A glutamine on one of the target's helices sat in the middle of this binding site, hydrogen-bonded by three loops of an antibody Fv. The target was a bacterial Gfo/Idh/MocA-like oxidoreductase N-terminal domain-containing protein.

Target sequence: MNNKRLGIGFIGGGFITRFHIQSLLAVRDVDVIGVMSKTLKSAEESADLANQIGVGDNAKAYKSITDMIADPKINALWVCSPNFARIETFEEIANAISSGKR

Starting antibody: VH: EVQLLESGGGLVQPGGSLRLSCAASGFTIGDYSMSWVRQAPGKGLEWVSSILKFEDLKYYADSVKGRFTISRDNSKNTLYLQMNSLRAEDTAVYYCAREPKTTSDSPEDDEVWGQGTTVTVSS VL: QAVLTQPASLSASPGASASLTCTLRSGLNVGRYAIYWYQQKPGSPPQYLLRYRSDSSKQQGSGVPSRFSGSKDASANAGILLISGLQSEDEADYYCMIKDNAKWVFGGGTKLTVL

Predicted starting complex, target first:
């Protein structure tokens, strides 16, 4: 049929993430699979936005990167965390990669 | 209980204006994305407009863009549809709908529809 | 050309199954859309039933019986609502919908008659 779809996990659930989710309306063969945020409510709101505008593939909210990347539909991560949480975010990604999840 | 009640429908001349209201009870309207969907007599469903809970982003059907404006007043817990330059083809029952929270399993966050209000555009 | 095409009517017997189709126009690929399904009985507003993108990406509306299910026929470029074990109360109008560029697009609806 077509090329393999890109399944995005967002890291960060705030305004920047929601802005990028809207931009995906113009992009083919991309699905939002998950949104991770330390603040679960913001992840829920961003995942809900993706589903409501039709770019979500039953997008779910997560509090940890490890739980999110366990979903086999995720094959790309989009880091939208502009503040000091970035160091912890890179450490979590590195730990998940070394465990063989991705 | 979660309810939506539309009002403001009626008979109006072509070129006229009308404002529909959708009063929400049992939930805070600003916490959900909201939509208007219409149904002409004996016809199918046609989406009209949505306002998202996120920065009040607004989307319109091409058939109404530039003539209709969706808005809400959180202090009155009410959704509005301002309809200007009305045409005969705008004659329909207008439903308001609350979009679900798709990350929730709670029945309290399910999709909800009102009973509709009738708009007739006729000379 | 309509974006979504549904047959105007369909009849089936109580206890049988009904397969309601929602065909996307050429140029759109059914594999890329979640297909939303709604039921509407006379004098009532529509009621959300379910959405289906794939077996791993689907959602059933609260209180909607499991005999309602979604699928797709890729060769026909169509979404499918399957209603098994038909009951008389399943007699209604059924609409499909997709979100295309953040806008909702409904099909024309199918009147299901349960004989």

All structures and effects on binding were computed from a model's view of the interface, and none was measured. Numbering is sequential along each chain, and residues without a heavy-chain or light-chain label belong to the target.

The glutamine was Q52. Heavy-chain loops covered its helix around E44, E45, D48 and L49, while light-chain loops faced the following loop at D57 and N58. Each mutant was compared with the template, the best design up to that point.

Heavy-chain E99M was computed to be favorable and became the template. The glutamate, in CDR-H3, had only grazed Q52, whereas methionine packed against it, although heavy-chain S33 lost its hydrogen bond there. An uncharged side chain may have been easier to bury in this setting.

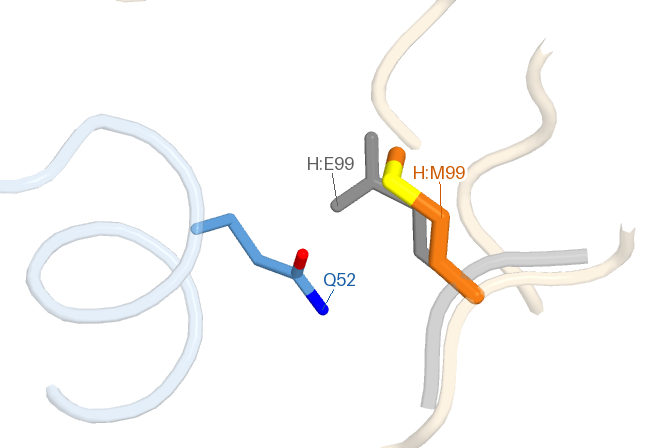
Heavy-chain E99M beside Q52, with the old side chain gray, the new one orange and the target blue. Only one of the repeated predictions is pictured each time, with dashes for its possible hydrogen bonds; the text goes by what most predictions agree on, which may be fewer bonds.

A mutant combining heavy-chain F54T, heavy-chain T102Q and light-chain N101V scored far below the template. The CDR-H2 phenylalanine had rested on R18, E45, D48 and L49, the CDR-H3 threonine had hydrogen-bonded to D48 and N51, and the asparagine had brushed L25. The mutant could not be placed reliably on the target. Losing the ring or the hydrogen bonds was a plausible cause, but no mutation was tested alone.

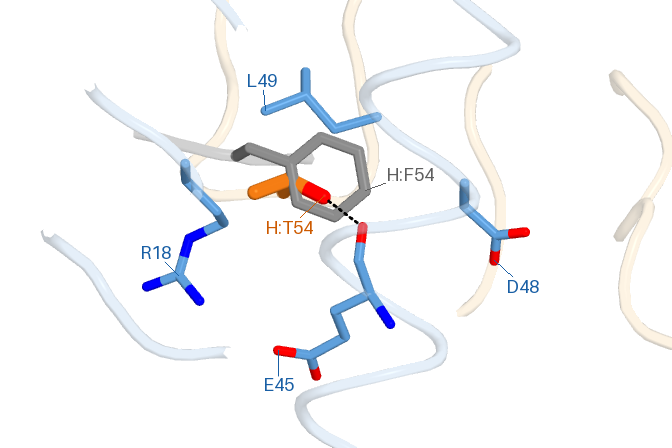
Heavy-chain F54T with target R18, E45, D48 and L49.

With heavy-chain E55Y, light-chain R53N and light-chain K99S together, predicted affinity was lower. Tyrosine kept the glutamate's contact with F15 but lost its salt bridge to R18. Asparagine lay against N58, giving up the arginine's bridges to D31 and D57. Serine still bonded to the Q52 backbone but lacked the lysine's packing. The cost could not be assigned among them.

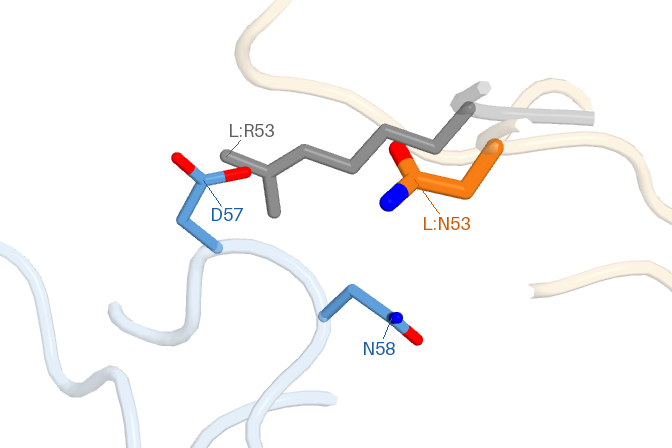
Light-chain R53N near D57 and N58, with the old binder laid onto the new pose.

Heavy-chain L57I scored level with the template and was not kept. Both isomers leaned on Q22 from CDR-H2, so the position of the branch seemed to matter little.

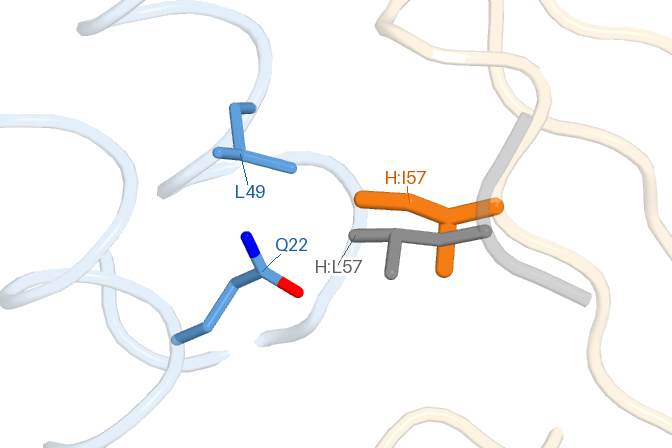
Heavy-chain L57I with target Q22 and L49.

The combination of heavy-chain M99E, heavy-chain T103I and light-chain A102F was computed to be neutral and was set aside. The restored glutamate hardly reached Q52, isoleucine kept E44 and D48 but left A47, and phenylalanine met Q22 in place of L25 and I53. The whole pose shifted, so new contacts may have offset the loss of methionine.

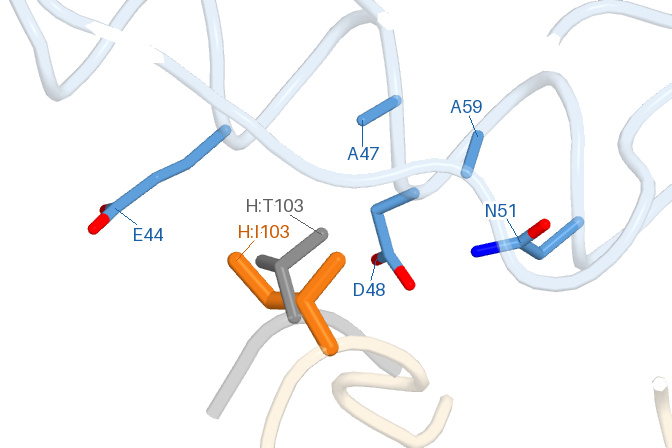
Heavy-chain T103I among target E44, A47, D48 and N51.

Heavy-chain E55D left predicted affinity about the same, and the template stood. Shorter by one methylene, aspartate lost both the F15 contact and the R18 salt bridge, suggesting that neither contributed much.

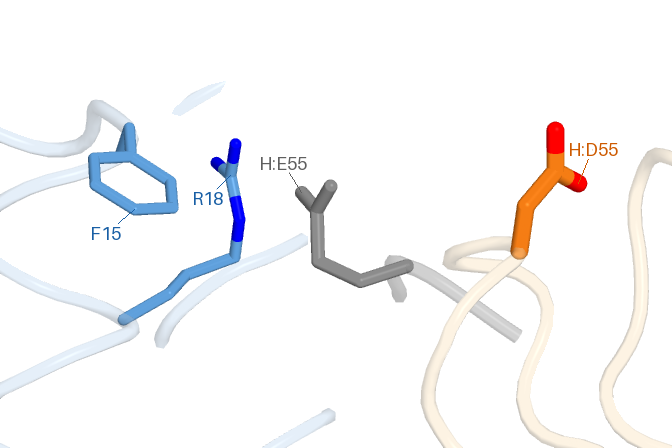
Heavy-chain E55D with target F15 and R18.

Light-chain K99L, in CDR-L3, scored alongside the template without replacing it. Lysine had lain against Q52 and donated hydrogen bonds to the N51 and Q52 backbone, while leucine touched G54. Hydrogen bonds gained elsewhere, including one from heavy-chain S33 to Q52, may have compensated.

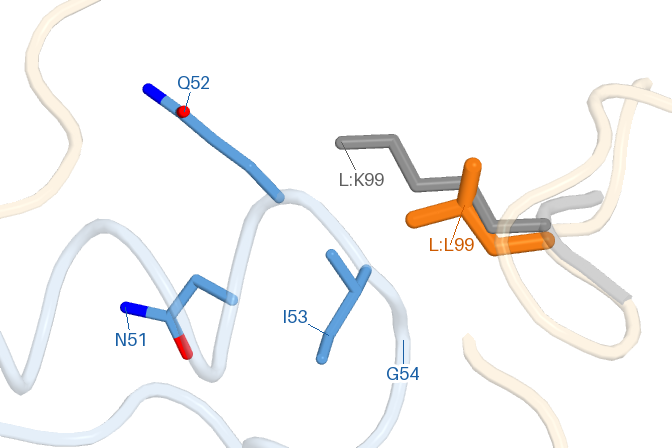
Light-chain K99L beside target N51, Q52, I53 and G54.

Light-chain S57K was computed to be unfavorable. The CDR-L2 serine had hydrogen-bonded to D57. Lysine bonded to that residue's backbone, lay along D57 and N58, and reached D71 for a salt bridge. These added contacts did not explain the decline, though confining a long, flexible side chain generally carries a cost.

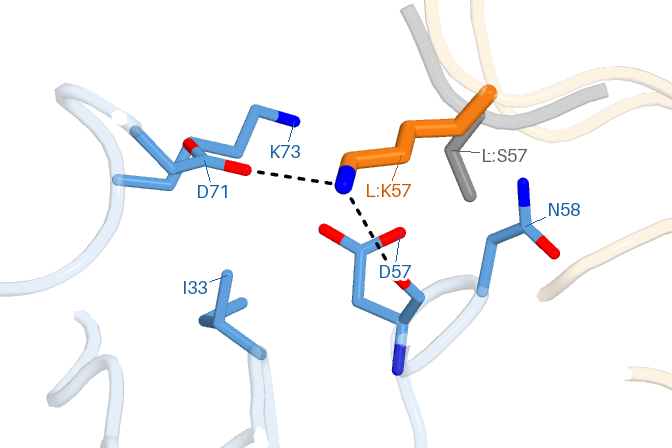
Light-chain S57K with target D57, N58, D71 and K73.

Predicted affinity hardly moved with the framework mutation light-chain R51L, which was not retained. Arginine had hydrogen-bonded to N58 and leucine made no lasting contact, so that bond appeared dispensable.

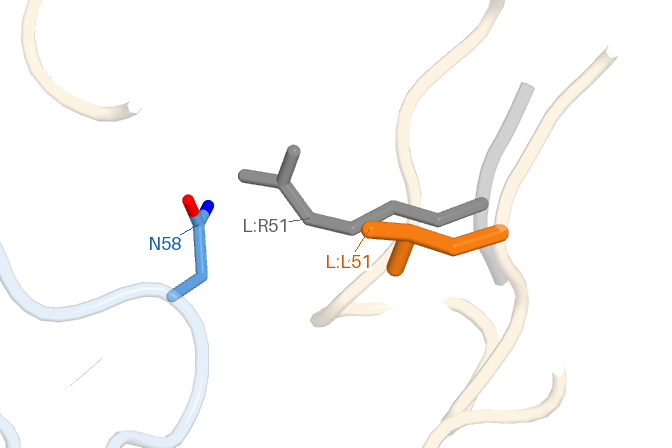
Light-chain R51L beside target N58.

Light-chain K99I was computed to be neutral, leaving the template in place. Isoleucine exchanged the lysine's hydrogen bonds to the target backbone for packing across Q52, I53 and G54, apparently an even trade at the end of the helix.

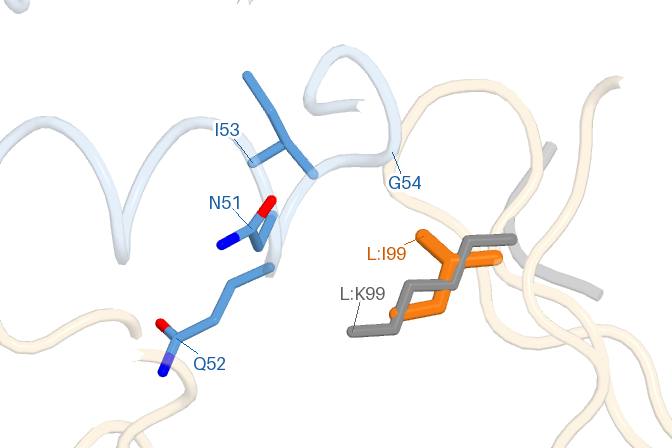
Light-chain K99I with target N51, Q52, I53 and G54.

Light-chain R53Y scored above the template and was carried forward. The CDR-L2 arginine had formed salt bridges with D31 and D57, but also sat near the positive R5. Tyrosine settled against D57 and N58, while the backbone of light-chain A34 gained a bond to D57 and light-chain S57 switched its bond to N58. Ring packing and relief from charge repulsion probably outweighed the lost bridges.

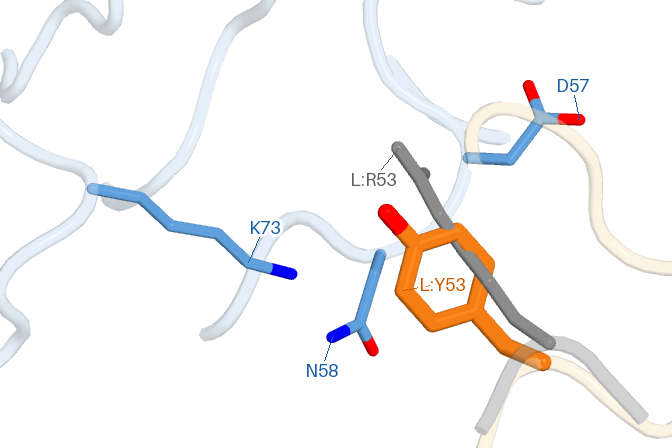
Light-chain R53Y near D57, N58 and K73, with the old binder laid onto the new pose.

For heavy-chain T103S, predicted affinity was essentially unchanged, and threonine stayed. It had covered E44, A47 and D48, whereas serine kept the E44 packing and hydrogen-bonded to D48. Polar contacts seemed to make up for the missing methyl group.

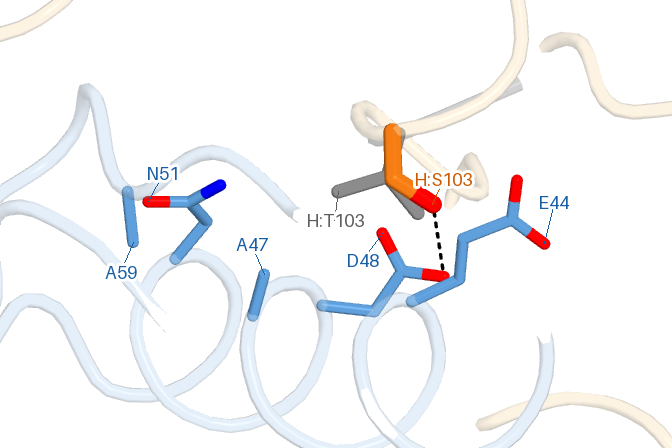
Heavy-chain T103S among target E44, A47, D48 and N51.

Heavy-chain D56G scored on a par with the template and was not adopted. Neither residue at this CDR-H2 position held a contact with the target, which fitted the result.

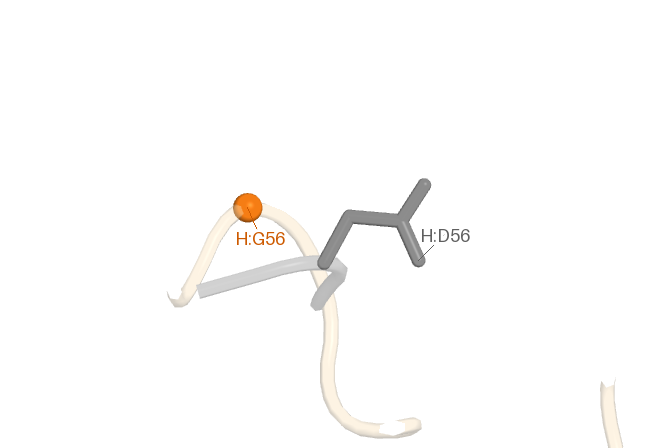
Heavy-chain D56G, with no target residue near enough to draw.

Heavy-chain E55P was computed to make little difference and was not kept. Proline gave up the contact with F15, and neighboring heavy-chain F54 came away from E45. As with aspartate, touching F15 looked optional.

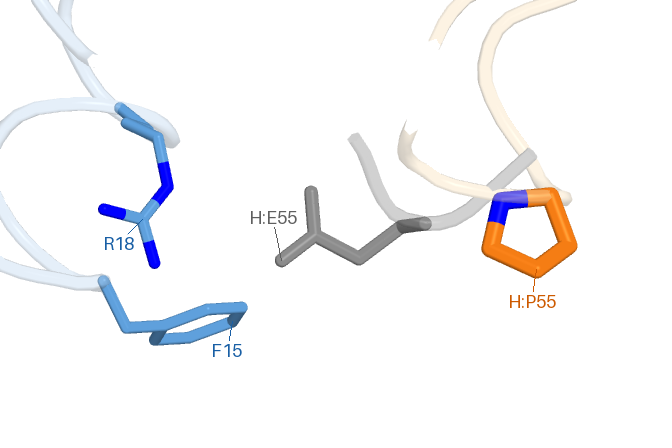
Heavy-chain E55P with target F15 and R18.

Predicted affinity was lower for light-chain S57M. Methionine replaced the serine's hydrogen bond to N58 with packing against N58 and K60. Since lysine had also fared worse, this position appeared to prefer a small hydroxyl group to a long side chain, charged or not.

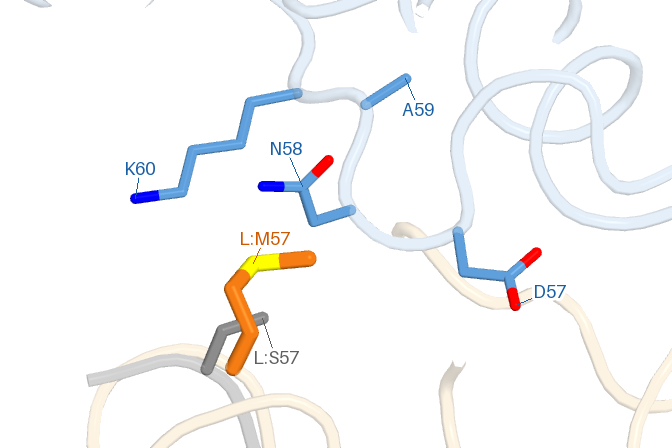
Light-chain S57M beside target D57, N58, A59 and K60.

Light-chain Y33K was computed to be favorable and entered the template. The CDR-L1 tyrosine had only skimmed D57, while lysine packed against it and formed a salt bridge. Giving that carboxylate a positive partner, which it had lost with light-chain R53Y, likely explained the gain.

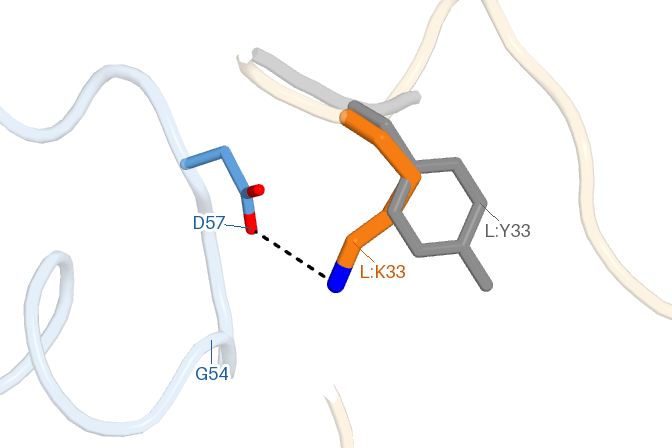
Light-chain Y33K with target G54 and D57.

Together, heavy-chain K101R, light-chain A34Q and light-chain K99I gave higher predicted affinity, and all were kept. Where the CDR-H3 lysine had scarcely met D48, arginine bridged both E44 and D48, one helical turn apart. Glutamine lost the alanine's contacts with D57 and only brushed N58, and isoleucine traded a hydrogen bond to Q52 for packing across Q52 and I53. The arginine was an appealing explanation, since the isoleucine alone had been neutral on an earlier template, but no mutant isolated it.

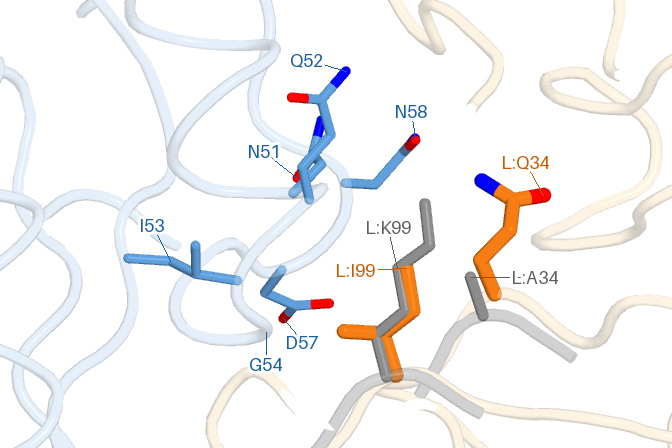
Light-chain K99I and light-chain A34Q with target Q52, I53, D57 and N58.

This mutant was the best overall and scored far above the starting antibody. It carried heavy-chain E99M and K101R, with light-chain Y33K, A34Q, R53Y and K99I.

Its sequence: VH: EVQLLESGGGLVQPGGSLRLSCAASGFTIGDYSMSWVRQAPGKGLEWVSSILKFEDLKYYADSVKGRFTISRDNSKNTLYLQMNSLRAEDTAVYYCARMPRTTSDSPEDDEVWGQGTTVTVSS VL: QAVLTQPASLSASPGASASLTCTLRSGLNVGRKQIYWYQQKPGSPPQYLLRYYSDSSKQQGSGVPSRFSGSKDASANAGILLISGLQSEDEADYYCMIIDNAKWVFGGGTKLTVL

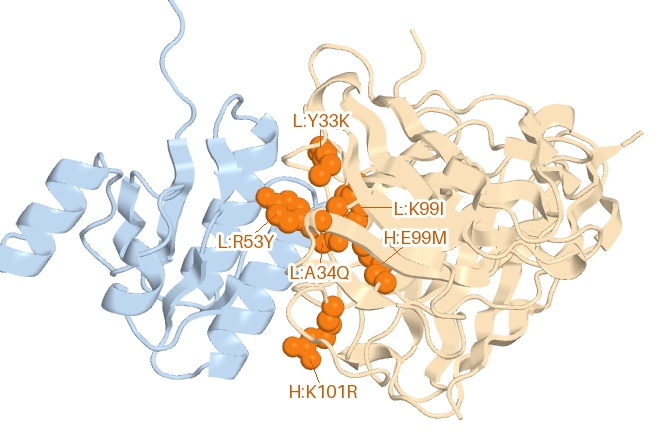
The whole final complex, with the target pale blue, the binder pale orange and side chains that differ from the start as orange spheres.

Along the target helix, the predictions favored methionine at heavy-chain 99 against Q52, with hydrogen bonds from heavy-chain S33 and the backbone of heavy-chain P100. The best design also placed phenylalanine at heavy-chain 54 over R18, E45 and L49, arginine at heavy-chain 101 by E44 and D48, and threonine at heavy-chain 102 by D48 and N51, although these were only varied in combinations.

At the D57 and N58 loop, the predictions favored tyrosine at light-chain 53, a small serine at light-chain 57 and lysine at light-chain 33, though that lysine's salt bridge was not evident in the final model. Heavy-chain 55, 56, 57 and 103 and light-chain 51 and 99 tolerated the single mutations tried. The changes to avoid, by these predictions, were long side chains at light-chain 57, the combination that shortened light-chain 53 and 99, and above all the one that replaced heavy-chain F54 and T102.